# Side-chain changes in a minibinder against a CP4-like integrase

The target is a CP4-like integrase from Enterobacteriaceae, represented by a sequence that may be a single domain of the protein. The site comprises a group of strands and their adjoining loops, approached by a 91-residue helical minibinder. All structures and outcomes described here are computed predictions, not laboratory measurements.

Target sequence: MKLNARQVDTAKPREKAYQLADGAGLYLEVVPSGSRYWRMKYRFNGKEKRMAFGVYPAVSLAQARALRNKAKKKLAEGIDPSFAKK

Starting binder sequence: QPSLAEALRDFLRYVGPDEMGGQLASQIAELIRFVPPGELDEFQRDFEREVRRQRRRIARSDDPDAARALRELDRATREARRLFRRLLRRR

The predicted pose of the binder on its target:
Amino acid sequence: MKLNARQVDTAKPREKAYQLADGAGLYLEVVPSGSRYWRMKYRFNGKEKRMAFGVYPAVSLAQARALRNKAKKKLAEGIDPSFAKK
Amino acid sequence: QPSLAEALRDFLRYVGPDEMGGQLASQIAELIRFVPPGELDEFQRDFEREVRRQRRRIARSDDPDAARALRELDRATREARRLFRRLLRRR
């Protein structure tokens, strides 16, 4: 299920950190302080890995989706996006 | 709602050495560009303090990615310092 901008903007902190998925590995992590972070779960060389895309709202939902798509392209090329050169 | 300094602190604490990669500099730069001009000096002081704390934490860790993470953090710090200089000059 995809997120919409309202869900991201109105996400409230809880006692423990939680995640809201957008699909294809992208999610918003909400921590108890109220900070919201974009991350992507992915697999590389048999390992499950995560990478961060930045802090909401400095990184918007649209920007986070673009970053996920770029990372997925690097994965298709056999490159770990966490350590890829720009 | 957390302050931008709190958001930076949380971000640097939640991004582990295995997650500190080539995008770290741009991630920090996006946050700096969000800071109101009148708050840049205070934010830079907070940034420098938090970077020192995280550099120490990574250096003490047994993480196999620690050396690489330190290099990426140092690169991001240098780029952030250049950005701070540019933005403060425009005031």
């Amino acid at each position: 299920m995809k997120l919409n901008a309202r869900q991201v903007d109105t996400a409230k902190p809880r006692e423990k950190a939680y995640q809201l998925a957008d699909g294809a590995g992208l999610y918003l992590e909400v921590v108890p302080s109220g900070s919201r972070y974009w991350r992507m779960k992915y697999r590389f060389n048999g390992k499950e890995k995560r990478m961060a895309f930045g802090v909401y709202p400095a990184v918007s939902l649209a920007q986070a989706r673009a970053l996920r798509n770029k990372a997925k392209k690097k994965l298709a090329e056999g490159i770990d996006p966490s350590f890829a050169k720009k | 709602q957390p302050s931008l300094a709190e958001a930076l602190r949380d971000f640097l604490r939640y991004v582990g050495p295995d997650e500190m990669g080539g995008q770290l500099a741009s991630q920090i730069a996006e946050l700096i560009r969000f800071v109101p001009p009148g708050e840049l000096d205070e934010f830079q002081r907070d940034f420098e303090r938090e970077v020192r704390r995280q550099r120490r934490r990574i250096a003490r860790s047994d993480d196999p990615d620690a050396a690489r993470a330190l290099r990426e953090l140092d690169r991001a710090t240098r780029e952030a310092r250049r950005l701070f200089r540019r933005l403060l000059r425009r005031r």

Each trial mutates the reference, the best design so far, and is compared with it. The reference stays the same unless a mutation is said to be carried forward.

## The loop after helix 1 and the neighboring helices

Trial 1, Glu19Asp, shortens a binder loop residue that forms salt bridges with target Arg39 and Arg50 and packs against the latter. In its presence, predicted binding is greatly diminished. The variant has no reliable docked position. Aspartate keeps the charge but is one methylene shorter, so reach probably matters here.

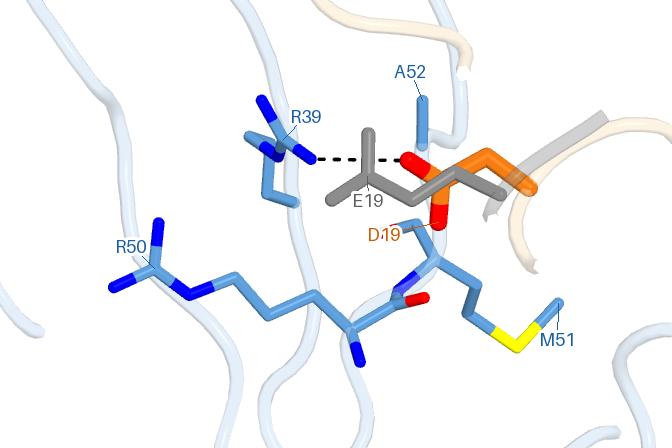
Glu19Asp near target Arg39 and Arg50, with the old side chain gray, the new one orange and target residues blue. Here and below, any dashes link polar atoms that lie close in one sampled model; the discussion ignores those that don't recur across predictions.

Trial 2, Phe11Met, replaces a helix 1 ring lying against target Tyr37, Ala52, Gly54 and Val55; the residue's backbone also hydrogen-bonds to Tyr37. Our model suggests that the mutation hinders recognition. The binder's placement becomes uncertain. Methionine is hydrophobic but flexible, and may cover this patch less well than a flat ring.

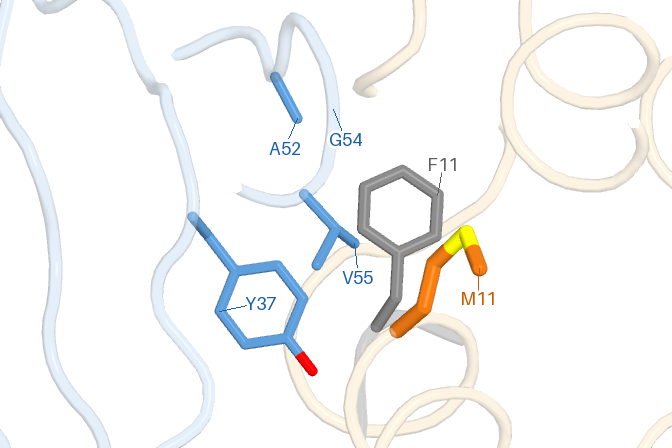
Phe11Met with target Tyr37, Ala52, Gly54 and Val55.

Trial 3, Arg68Ala, truncates a helix 4 residue resting on target Phe83. Carrying it, the binder is expected to bind far worse than the reference. No dependable complex emerges. Arginine can lay its long chain and charged tip against an aromatic ring, which alanine is presumably too short to reach.

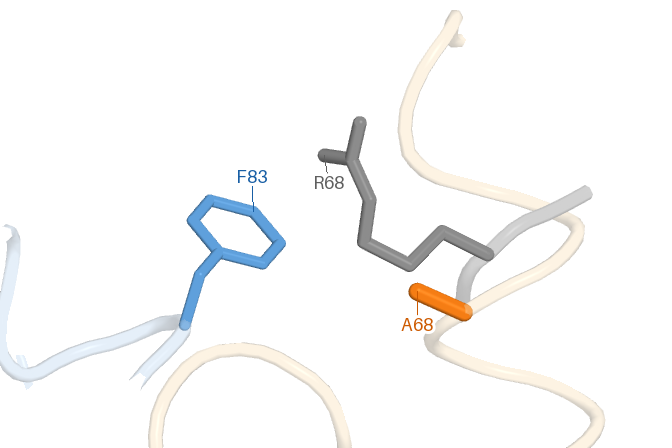
Arg68Ala beside target Phe83.

Trial 4 combines Ala7Met in helix 1 with Val15Leu in the following loop. Ala7 only grazes target Ser35, Tyr37 and Val55, as Val15 does Arg39 and Ala52. With both mutations, predicted binding is greatly enhanced, and they are carried forward. Met7 packs against target Val55 and Pro57, while Leu15 remains in marginal contact. Added hydrophobic burial by methionine is a plausible cause, but neither mutation is isolated.

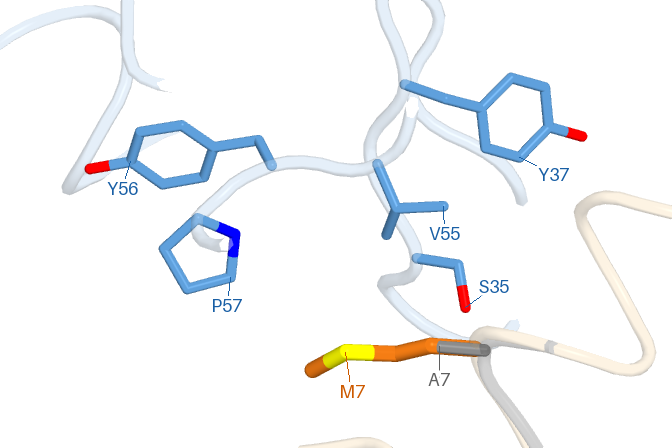
Ala7Met with target Ser35, Tyr37, Val55 and Pro57.

Trial 5, Glu19Ser, removes the carboxylate paired with target Arg39 and Arg50. Our model suggests that this severely hinders recognition. It cannot place the binder with confidence. Serine lacks both charge and length, consistent with a need for an acid that reaches the arginines.

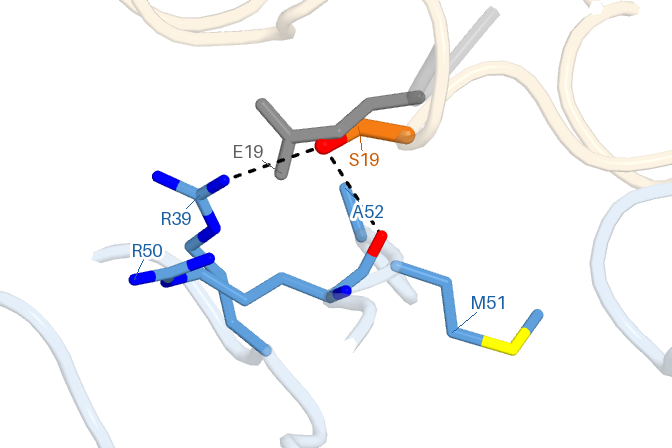
Glu19Ser near target Arg39 and Arg50.

## Helix 2 and the contacts around it

Trial 6 makes two helix 2 mutations, Gln27Leu and Glu30Ile. Gln27 hydrogen-bonds to the backbone of target Ala52 and packs on Phe53 and Gly54, while Glu30 just brushes Ala58. Carrying the pair, the binder is predicted to bind far worse. Its orientation is left unresolved. Leucine cannot supply the hydrogen bond, although Ile30 may share responsibility.

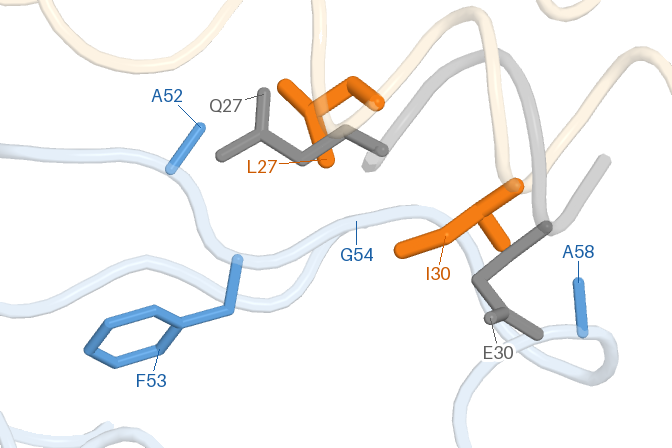
Gln27Leu and Glu30Ile with target Ala52, Phe53, Gly54 and Ala58.

Trial 7 pairs Pro2Ala with Gln27Val. Pro2, in the binder's N-terminal loop, sits against target Gly34 and Ser35, and Gln27 has the contacts just described. In the presence of both mutations, modelled binding falls sharply. Ala2 makes no persistent contact, and binder Phe11 loses its packing on Gly54. Val27 still meets Phe53 and Gly54 but lacks the bond to Ala52. Hydrophobic contact may be insufficient at position 27, though the two effects cannot be separated.

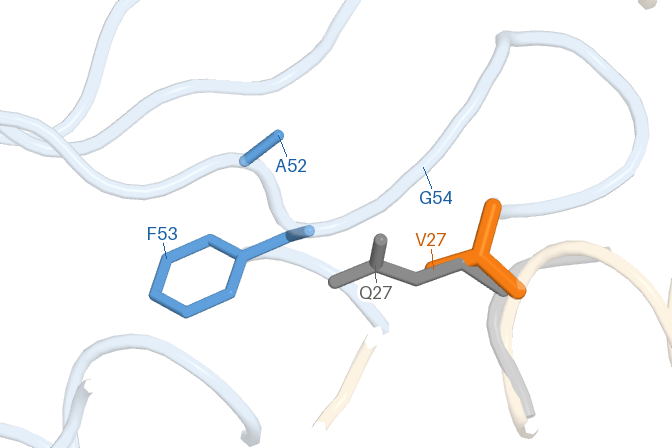
Gln27Val with target Ala52, Phe53 and Gly54.

## Helix 1 and its flanking contacts

Trial 8 combines Phe11Trp, on the patch formed by target Tyr37, Ala52, Gly54 and Val55, with Arg68Gln, opposite target Phe83. Our model suggests that together they strongly hinder recognition. Trp11 gives up Ala52, retains the other packing and makes a backbone hydrogen bond to Tyr37. Gln68 still touches Phe83. The larger ring may fit poorly, or neutral glutamine may hold Phe83 less well; the contacts do not settle which.

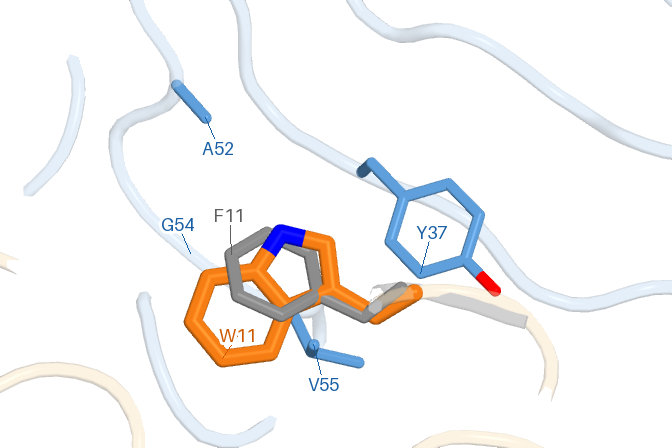
Phe11Trp with target Tyr37, Ala52, Gly54 and Val55.

Trial 9, Pro2Leu, alters the residue resting on target Gly34 and Ser35. Carrying it, the binder is expected to bind worse than the reference. Leu2 nevertheless keeps both contacts and adds target Ser33, and binder Asp10 gains a backbone hydrogen bond to Tyr37. These additions do not explain the result; proline's rigidity may help to organize the start of the chain.

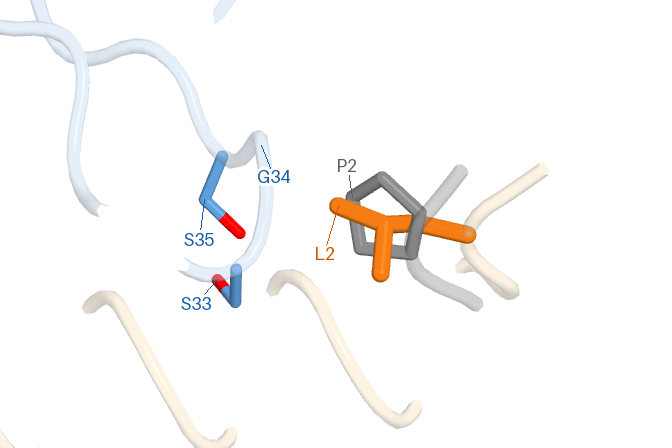
Pro2Leu with target Ser33, Gly34 and Ser35.

Trial 10, Glu6Gln, neutralizes a helix 1 residue that only skims target Ser35. In its presence, predicted binding is enhanced, and the mutation is carried forward. Gln6 lies lightly against target Ser33 and Ser35, too small a change in contact to explain the gain. One possibility is relief of repulsion from binder Asp10, a helical turn away.

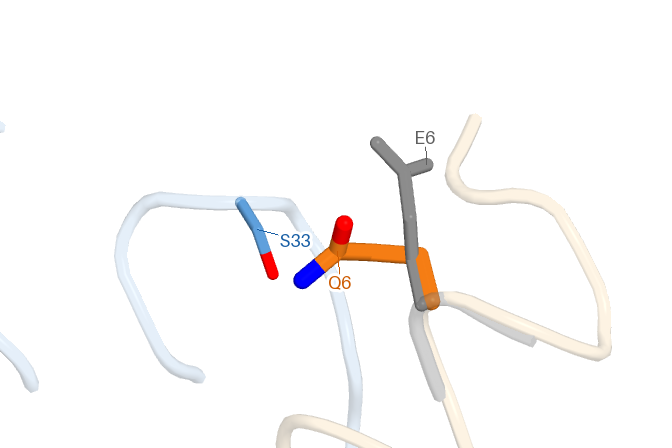
Glu6Gln beside target Ser33.

## The loop facing Arg39 and its helical supports

Trial 11, Leu15Ala, shrinks a binder residue in glancing contact with target Arg39 and Ala52. Our model suggests that it greatly hinders recognition. Ala15 grazes only Arg39, while binder Gln6 now packs on target Ser33. Such small shifts hardly account for the loss, so bulk at position 15 may help to shape the binder's own loop.

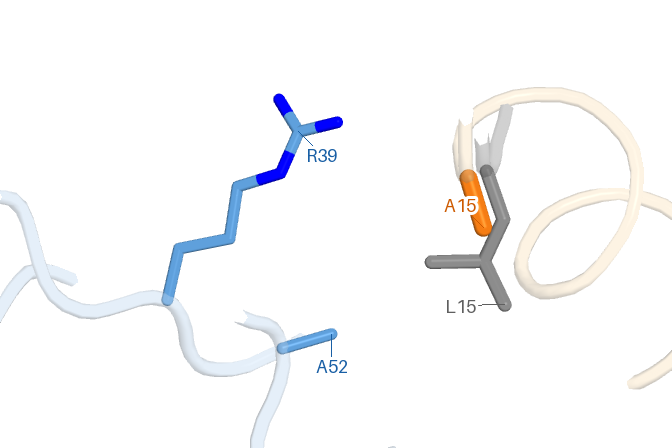
Leu15Ala with target Arg39 and Ala52.

Trial 12, Leu15Lys, puts a positive charge at the same position beside target Arg39 and Ala52. Carrying it, the binder is predicted to bind far worse. No consistent docking is obtained. Length alone is evidently insufficient, and a slender chain ending in an amine may pack poorly here.

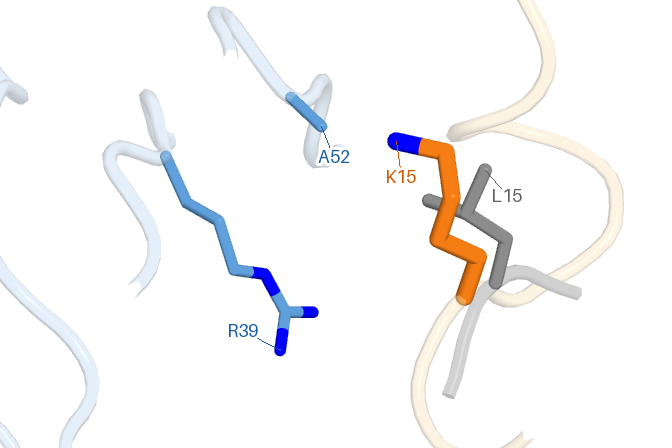
Leu15Lys with target Arg39 and Ala52.

Trial 13 introduces Met7Leu and Asp10Leu in helix 1. Met7 contacts target Val55 and Pro57. Asp10 hydrogen-bonds to Ser33 and Ser35, packs on Ser35 and Tyr37, and bonds to Tyr37 through its backbone. With both mutations, computed binding is greatly diminished. The complex is poorly defined. Leucine cannot bond to the serines and may not match methionine's reach, so either change could be responsible.

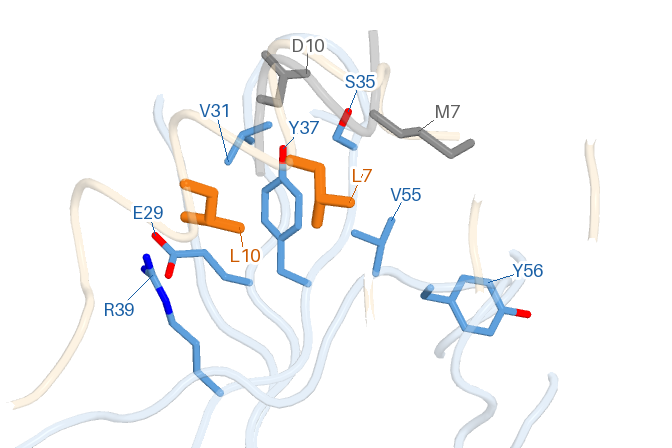
Met7Leu and Asp10Leu, overlaid on the reference pose, with target Ser35, Tyr37 and Val55.

Trial 14, Leu15Arg, again replaces the leucine bordering target Arg39 and Ala52. Our model suggests that recognition is essentially unaffected, and leucine stays. Arg15 brushes only Ala52; binder Gln6 gains packing on Ser33, and Gln27 loses it on Gly54. Positive charge alone therefore cannot explain the lysine result. Arginine's broad, flat tip might supply bulk that lysine and alanine lack, but the contacts leave this open.

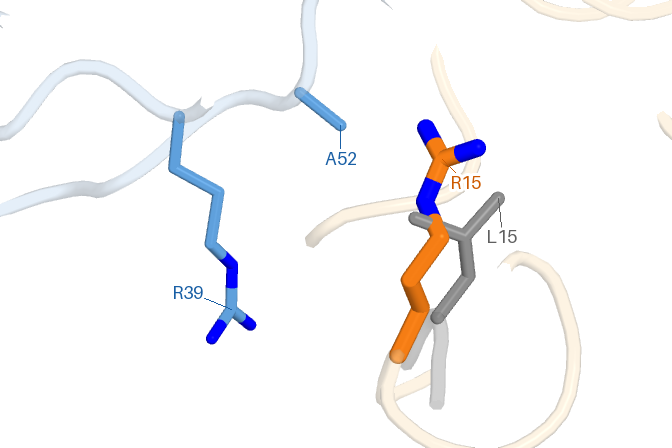
Leu15Arg with target Arg39 and Ala52.

Trial 15 pairs Phe11Leu with Phe34Lys. Phe11 covers target Tyr37, Ala52, Gly54 and Val55, while Phe34, in helix 2, rests on Pro57 and Ala58. Carrying both mutations, the binder is expected to bind far worse. The prediction yields no trustworthy arrangement. Losing two aromatic rings probably weakens hydrophobic packing, although their individual shares are unknown.

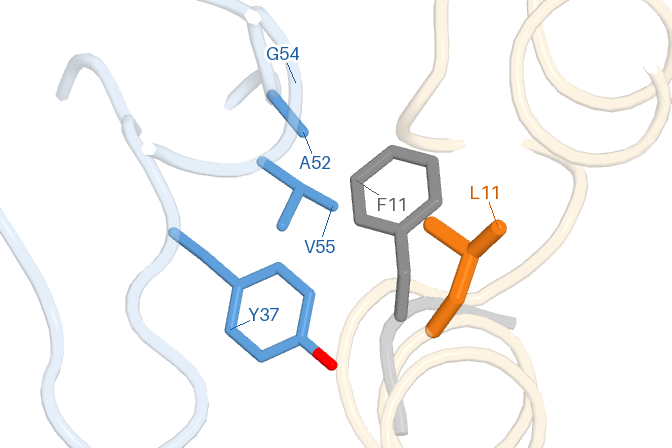
Phe11Leu with target Tyr37, Ala52, Gly54 and Val55.

Trial 16, Glu19Trp, substitutes a large ring for the acid bridging target Arg39 and Arg50. In its presence, predicted binding drops steeply. The binder has no well-defined position. Tryptophan can stack with arginine but cannot form salt bridges, and, together with aspartate and serine, it points to a need for both charge and reach.

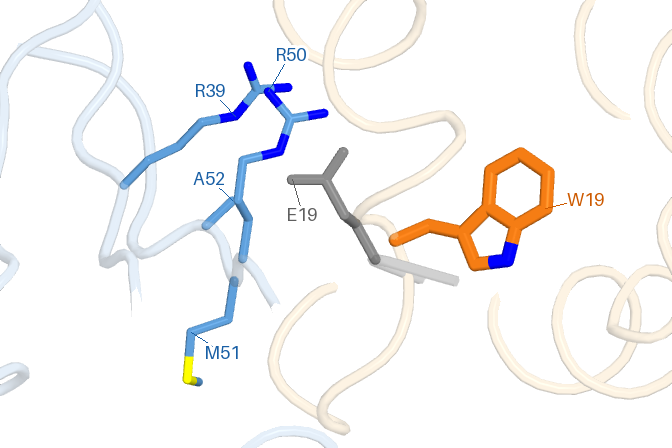
Glu19Trp, overlaid on the reference pose, near target Arg39 and Arg50.

## Helix 1 across the strands

Trial 17 combines Phe11Tyr with Tyr14Ser. Phe11 occupies its patch on target Tyr37, Ala52, Gly54 and Val55, with a backbone hydrogen bond to Tyr37. Tyr14 packs on Val31 and bonds to Arg39 through its backbone. Our model suggests that the pair enhances recognition, and both are carried forward.

Tyr11 preserves the packing and exchanges the Tyr37 bond for one to the backbone of Gly54. Ser14 packs on Tyr37 instead of Val31, keeps the backbone bond and adds a side-chain bond to Arg39. Binder Gly22 and Gln23 lose hydrogen bonds to the backbone of target Ser82 and Ala84, respectively. The new hydroxyl bonds may outweigh these losses, but neither mutation can be credited alone.

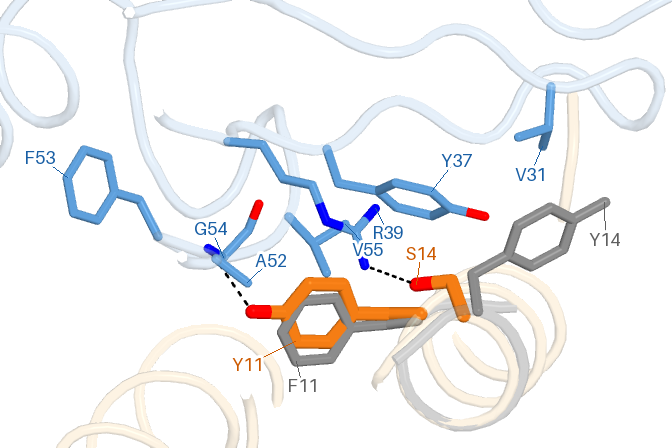
Phe11Tyr and Tyr14Ser with target Val31, Tyr37, Arg39, Ala52, Gly54 and Val55.

## The interface as a whole

The best design carries Glu6Gln, Ala7Met, Phe11Tyr, Tyr14Ser and Val15Leu. Its interface is modelled with confidence, and it is predicted to bind far better than the starting design.

Final binder sequence: QPSLAQMLRDYLRSLGPDEMGGQLASQIAELIRFVPPGELDEFQRDFEREVRRQRRRIARSDDPDAARALRELDRATREARRLFRRLLRRR

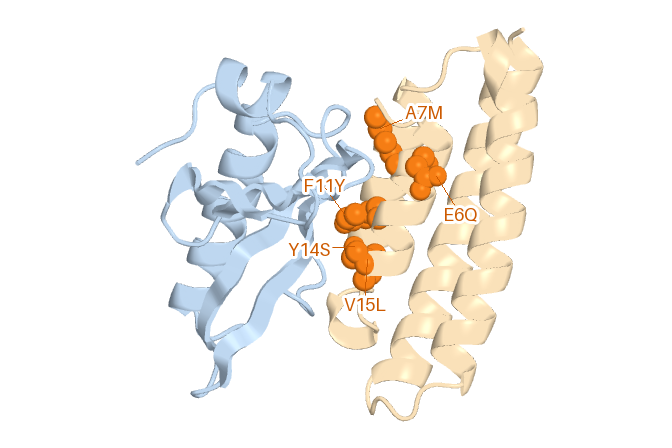
The final complex, with the target pale blue, the binder pale orange and side chains that differ from the start as orange spheres.

The predictions favor a binder with glutamate at position 19, reaching target Arg39 and Arg50, and a single aromatic ring at 11, over Tyr37, Ala52, Gly54 and Val55. They also favor arginine at 68 against target Phe83, proline at 2, neutral glutamine at 6, and leucine or arginine at 15.

Evidence from paired mutations supports binder Met7 and Phe34 as hydrophobic cover around target Pro57. It likewise supports hydrogen-bonding side chains at binder positions 10, 14 and 27: aspartate for target Ser33 and Ser35, serine for Arg39, and glutamine for the Ala52 backbone.

The predictions disfavor shortening or neutralizing Glu19, removing the ring at 11, truncating Arg68, and placing leucine at 2 or alanine or lysine at 15. With less certainty, they also argue against tryptophan at 11 and against trading the hydrogen bonds of Asp10 or Gln27 for hydrophobic bulk.